User: The target is a Paenibacillus protein of the histidine phosphatase superfamily (Branch 1).

Target sequence: MKIAIVICPEARHAQDPGRRSLQGPGLTPRGRKQAAELAERMPLEDSDAIVAGPFLRMLQASRLWAGNSGASRFVHPLAGTRQYPFRFDLAMQPHERPLELAEVVGQFGEWLPVPGLPEHLWFQGVHTMPPLLFAQQAARFVSWCRTLQKSRVVIVTDEGMRDTLADVLAHEQDFDNCLFL

Starting minibinder: GYPEEDIEIARQWLEALAQEGYITPEQVEEKLQEILKKVPPDSTPKERLRFIFTQLELIQEIINQ

Folding the sequences together gives this model.
Amino acid sequence: MKIAIVICPEARHAQDPGRRSLQGPGLTPRGRKQAAELAERMPLEDSDAIVAGPFLRMLQASRLWAGNSGASRFVHPLAGTRQYPFRFDLAMQPHERPLELAEVVGQFGEWLPVPGLPEHLWFQGVHTMPPLLFAQQAARFVSWCRTLQKSRVVIVTDEGMRDTLADVLAHEQDFDNCLFL
Amino acid sequence: GYPEEDIEIARQWLEALAQEGYITPEQVEEKLQEILKKVPPDSTPKERLRFIFTQLELIQEIINQ
């Protein structure tokens, strides 16, 4: 199994007045074009899984990339936002909270929320989670990826989460199977 | 009651703060029970979990002020 961590394409600023809901910022027109270009350059296949964080921009980009492919489609809080470097004293901003699970199911129904996760992950996410607890959740996330028996798992996330997972995965025995884009 | 896994994760969250020196080990259970005692009695299970983890965020934010 190979893991490819992909930074979400260009998104609107959190304070963009064009958004009326609590869903947070979505992709810009340029971000949508970037996702479509990724689908052309690196199309997903039946042997792939794609995992989006529970954020509007990540789900939008993942949907555009996956298109009509046979890739398995998942939503996982460990693909969401994370501080890097981590600080205990930073307050979570509203745009750093994940979408409510009902919003994910209602708007991205072809995407499967990973079952059996602690309930608080779906509304708190992992942005402020203490590093020892985060490491435990990251290990469970990688183990879950292995259970999919896919050739490649692509994770659509942000820079903070990518950088955090790169540090955590550097100590895994199967690290040689991980790819970062 | 609360889902056992989420309560245990909330305790482990406080234990992580104690390990980092932000609270004492004796304060872990004390703060957990203070949070649980403050949960509104008419809360749904989801509302209780959201309250508990919001309180954890407040504790963590205040530690470094």

Expert: All structures and binding changes discussed here are computational predictions, unconfirmed by measurement.

User: What does Y22W do to binding?

Expert: It is predicted to weaken binding. Binder Y22, in a loop, rests against target F88, whereas tryptophan hardly reaches it. The larger ring probably fits poorly here, so the starting design remains the baseline.

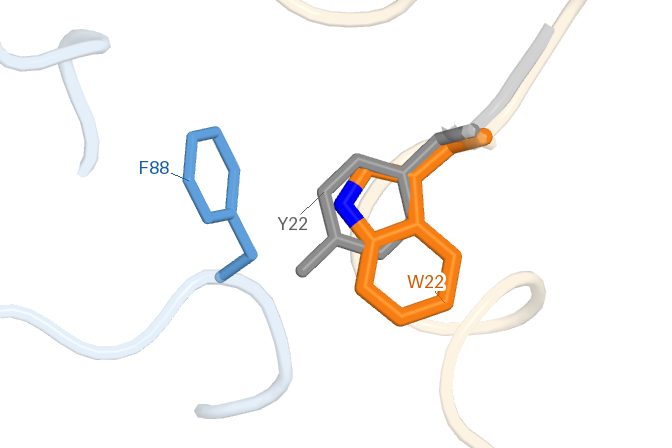
Y22W beside target F88, with the old side chain gray, the new one orange and target residues blue. Here and below, any dashes link polar atoms that lie close in one sampled model; some don't hold up in repeat predictions, and the text doesn't count them.

User: Does Y22K weaken or strengthen the binder's grip?

Expert: It strengthens the predicted grip and becomes the baseline. Lysine still lies against target F88, plausibly through its flexible hydrocarbon stem, while binder Q12 loses contact with target L133. These contacts don't explain the gain.

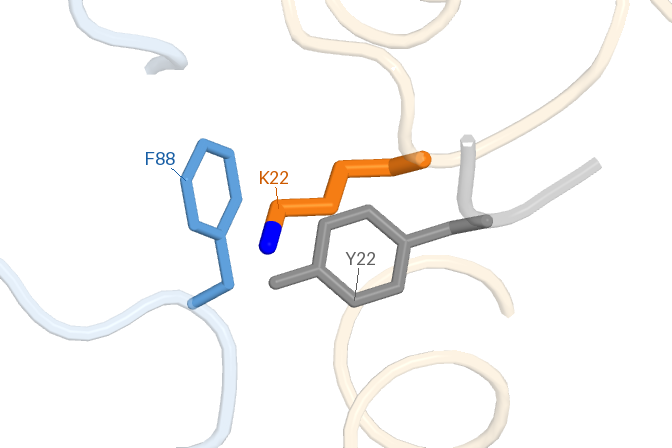
Y22K beside target F88.

User: Does W13N weaken or strengthen binding?

Expert: Neither; predicted binding is steady, and the baseline keeps W13. This helix 1 tryptophan covers target Q124, T128, M129, P130 and L133, while asparagine reaches only L133. Binder A16 picks up L133, but why so much lost packing costs so little is unclear.

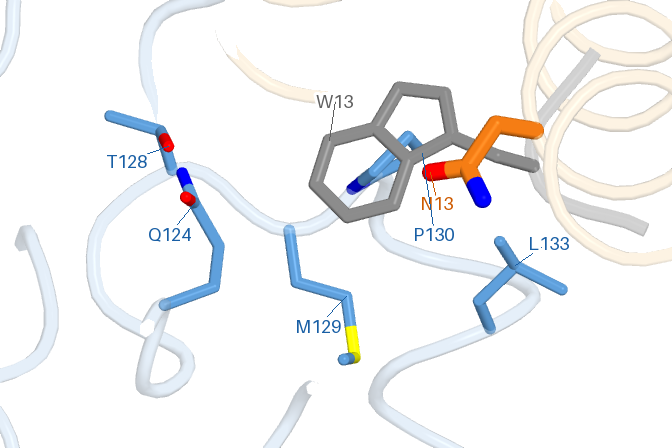
W13N with target Q124, T128, M129, P130 and L133.

User: In which direction does F53H push binding?

Expert: Downward, in the prediction, so F53 stays. From helix 3 it presses against target H120, F123 and Q124. Histidine loses F123, and a new salt bridge from binder K46 to target E100 doesn't compensate. The patch seems to prefer a nonpolar partner.

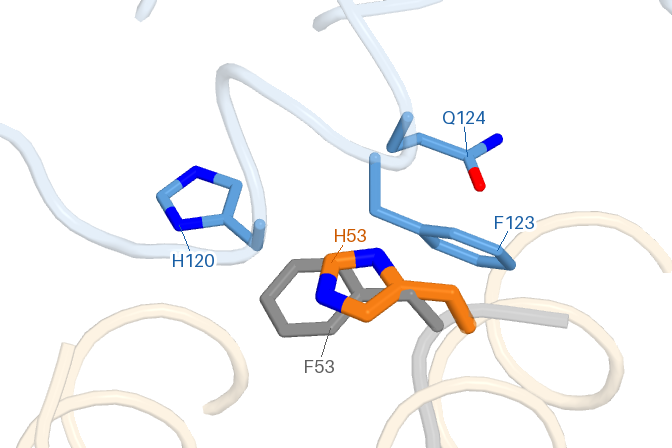
F53H with target H120, F123 and Q124.

User: Is the interaction likely to be reinforced by L49F?

Expert: No, it is likely undermined, and the candidate is dropped. Binder L49, on helix 3, touches target E119 and F123; phenylalanine keeps E119 but trades F123 for H120. The ring may be too bulky for this spot.

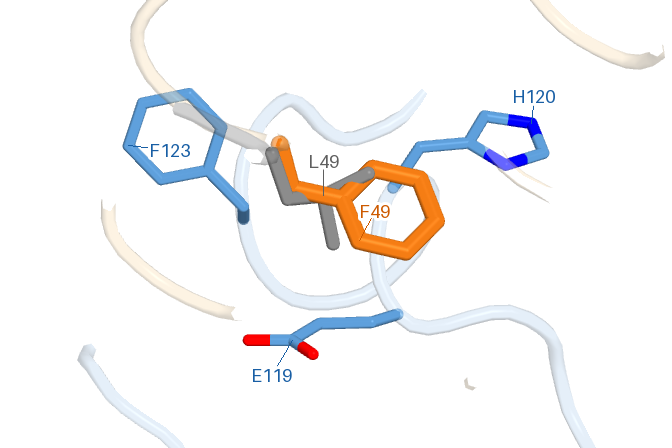
L49F with target E119, H120 and F123.

User: Is F53K worth pursuing for binding?

Expert: No, it is predicted to bind far worse, so the baseline stands. Lysine keeps only target Q124, giving up H120 and F123. Binder E57 also loses its salt bridge to target R97 and its hydrogen bond to Q124. A charge on this aromatic patch apparently unsettles neighboring contacts too.

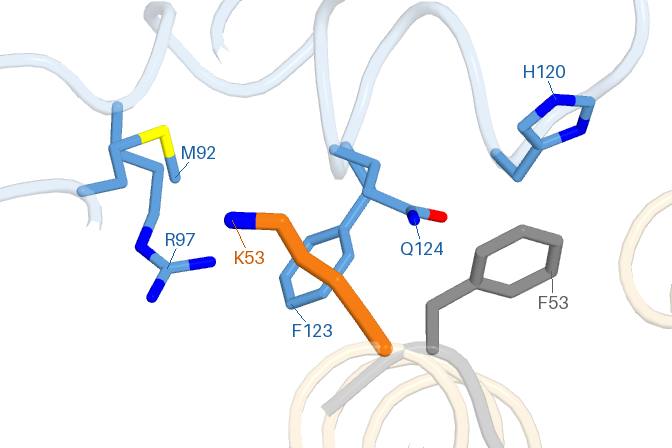
F53K with target M92, R97, H120, F123 and Q124.

User: What does Q60S do to binding?

Expert: It lowers predicted binding, and Q60 is retained. This helix 3 glutamine leans on target F88 and hydrogen-bonds to the backbone of target T128. Serine only grazes F88 and loses the bond, presumably because it is too short.

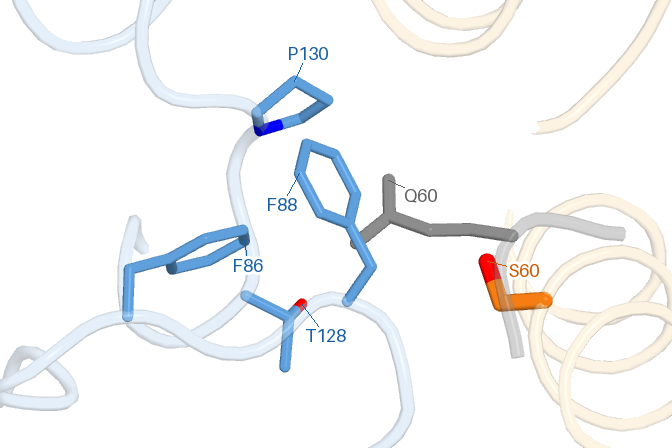
Q60S with target F86, F88, T128 and P130.

User: Does N64S loosen or tighten the grip?

Expert: It is expected to tighten it, and joins the baseline. At the end of helix 3, both asparagine and serine touch target F88 and D89. The smaller side chain may sit more easily against that loop, though the contacts show no difference.

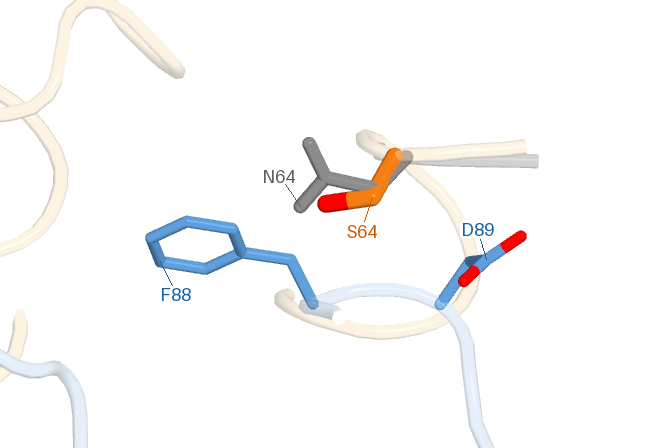
N64S with target F88 and D89.

User: Does K22Y weaken or strengthen binding?

Expert: Neither, by the prediction, so K22 stays. Both residues contact target F88. Binder S64 gains a hydrogen bond to the F88 backbone, while binder E57 loses one to target T128. Lysine's earlier advantage over tyrosine doesn't reappear, so it may depend on the surrounding sequence.

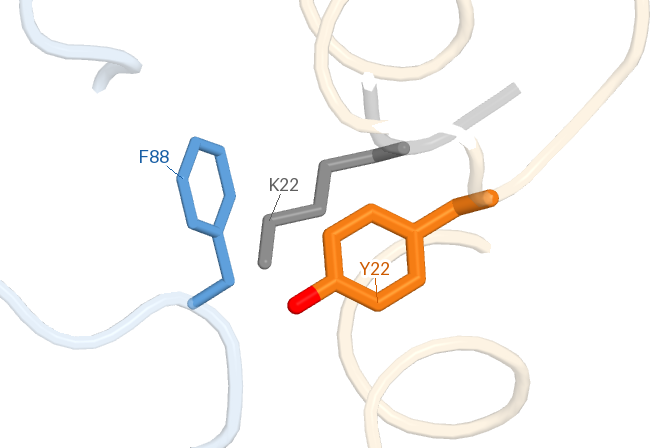
K22Y beside target F88.

User: Which way does Q19S+E61K push binding?

Expert: Upward, as modelled, and both mutations enter the baseline. On helix 1, serine largely gives up Q19's contact with target L132. On helix 3, K61 keeps E61's contact with target A91 and adds D89, an acid that should suit lysine better than glutamate. Binder E57 shifts from target Q124 toward T128 and the M92 backbone. Neither mutation can be credited separately.

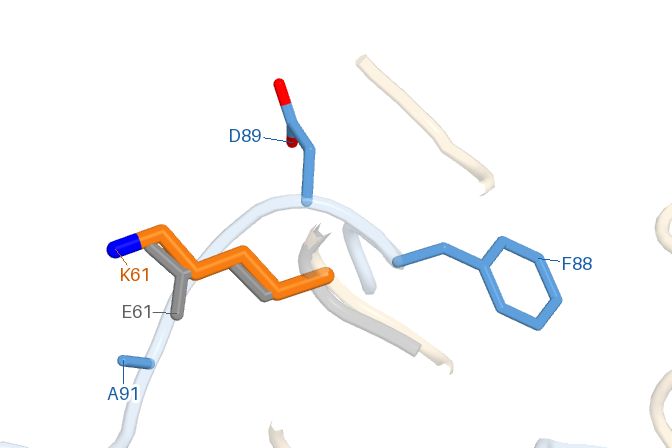
E61K with target F88, D89 and A91.

User: Is K22H likely to reinforce the interaction?

Expert: No, it likely undermines it, so the baseline keeps lysine. Histidine still touches target F88, and binder W13 and F53 even gain contacts with target Q124. The contacts leave this decline unexplained.

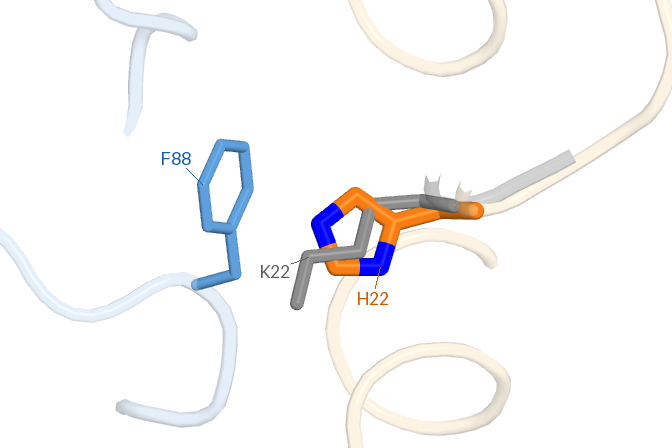
K22H beside target F88.

User: Is F53N+E57D worth pursuing?

Expert: No, its predicted binding is far worse, and it is set aside. Binder N53 keeps target H120 and Q124, adds F123 and hydrogen-bonds to H120. One helical turn along, D57 bonds to target Q124 and T128 but loses E57's bond to the M92 backbone. Polarity at 53, shorter reach at 57, or both could be responsible.

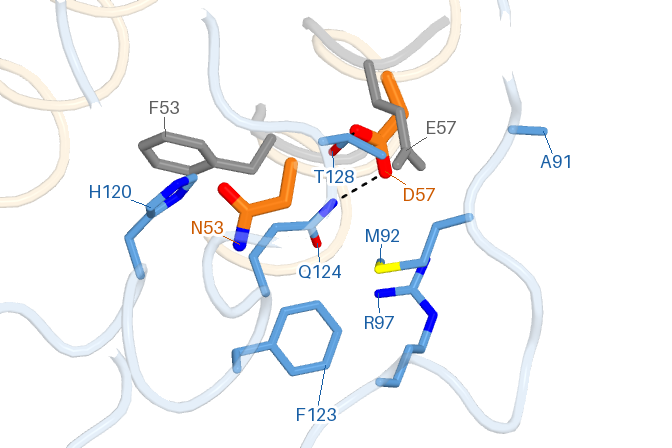
F53N+E57D with target A91, M92, R97, H120, F123, Q124 and T128.

User: What does Q12H+R50E do to binding?

Expert: It sharply weakens predicted binding, leaving the baseline unchanged. Binder Q12, on helix 1, only brushes target L133, and histidine makes no lasting contact. Binder R50, on helix 3, lies near the like-charged target R97 but forms a salt bridge with target E100. Glutamate keeps its packing against target F123 and loses that bridge. Charge reversal is the likelier cause, though it isn't tested alone.

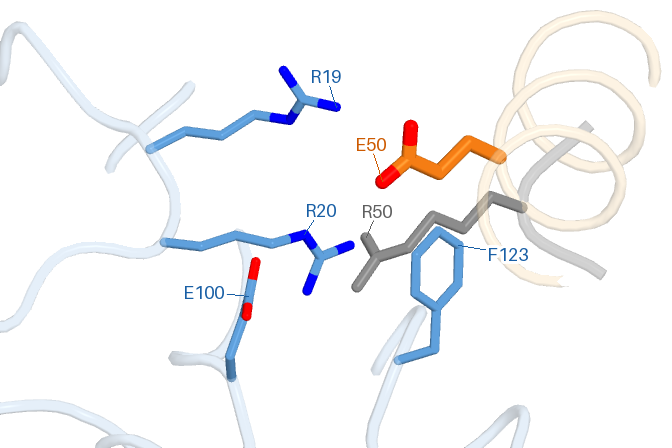
R50E with target R19, R20, E100 and F123.

User: Does F53L weaken or strengthen the grip?

Expert: Neither; the computed grip is essentially unchanged, and F53 remains. Leucine keeps target H120 and Q124 and adds F123, although binder E57 loses its bond to the target M92 backbone. Alongside the polar replacements, this suggests position 53 needs hydrophobic bulk, not necessarily a ring.

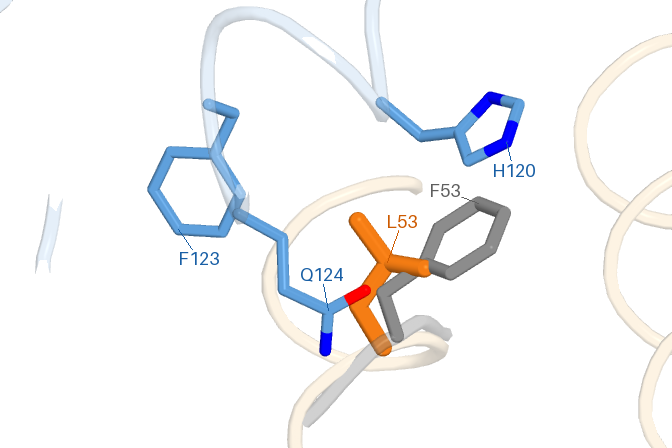
F53L with target H120, F123 and Q124.

User: Does L49F+E57D weaken or strengthen binding?

Expert: It weakens predicted binding greatly, and neither mutation is kept. Binder F49 again swaps target F123 for H120. Binder D57 still hydrogen-bonds to target T128 but loses its packing there and the bond to the M92 backbone. L49F alone was less damaging on an earlier baseline, hinting that the shorter acid adds to the cost.

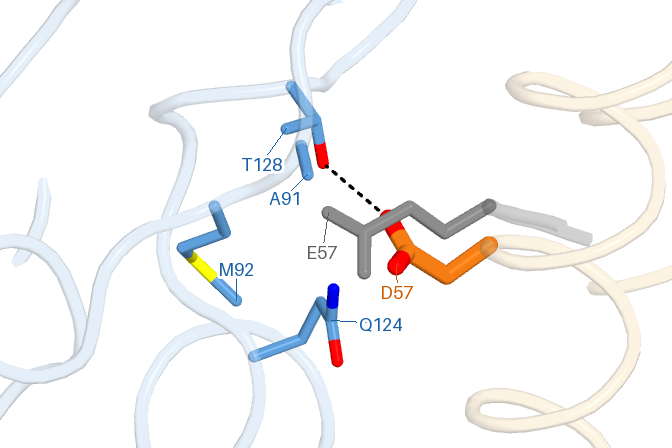
E57D with target A91, M92, Q124 and T128.

User: In which direction does L49T push binding?

Expert: Upward, in the prediction, making it the baseline. Threonine keeps target E119 and exchanges F123 for H120. Phenylalanine made the same exchange and fared worse, so threonine's small size or polarity probably matters more. Binder K46 moves from target E100 to E119, and the backbone of binder F53 gains a hydrogen bond to target Q124.

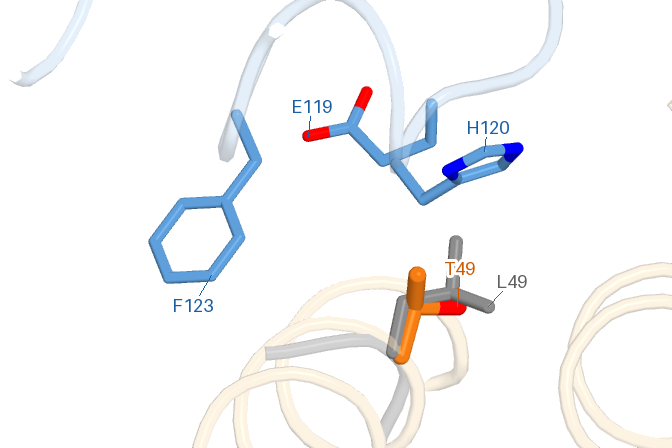
L49T with target E119, H120 and F123.

User: Which design comes out best overall?

Expert: The one carrying Q19S+Y22K+L49T+E61K+N64S. It is predicted to bind far better than the start, with a confidently modelled interface.

Final sequence: GYPEEDIEIARQWLEALASEGKITPEQVEEKLQEILKKVPPDSTPKERTRFIFTQLELIQKIISQ

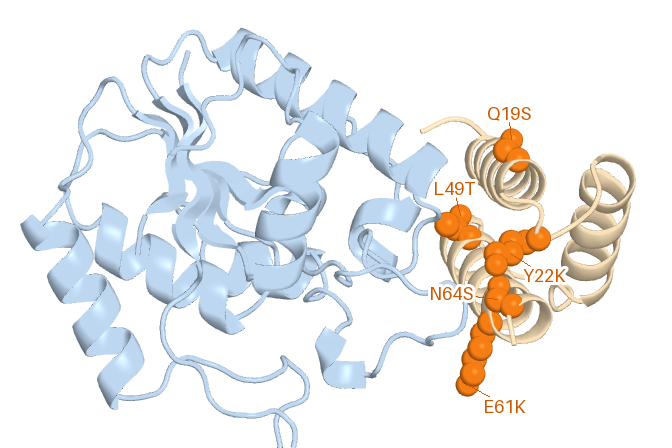
The final complex, with the target pale blue, the binder pale orange and side chains that differ from the start as orange spheres.

User: What does this target want from a binder?

Expert: The predictions favor an interface carried largely by helix 3. They prefer phenylalanine or leucine at binder position 53 against target H120, with a small threonine at 49. Long polar side chains appear useful: R50 pairs with target E100 and E119, E57 reaches the target M92 backbone, and Q60 spans target F88 and the T128 backbone. The evidence for R50 and E57 comes only from paired mutations.

Around target F88 and D89, the predictions favor serine at binder position 64, lysine or perhaps tyrosine at 22, and lysine at 61, tested only with S19. On helix 1, binder I9, W13, A16 and L17 cover a largely nonpolar surface including target P118, P130 and L133, although W13 tolerates asparagine.

The predictions argue against polar or charged residues at binder position 53, phenylalanine at 49, tryptophan or histidine at 22, and shortening Q60, and more tentatively against shortening E57 or placing an acid at 50.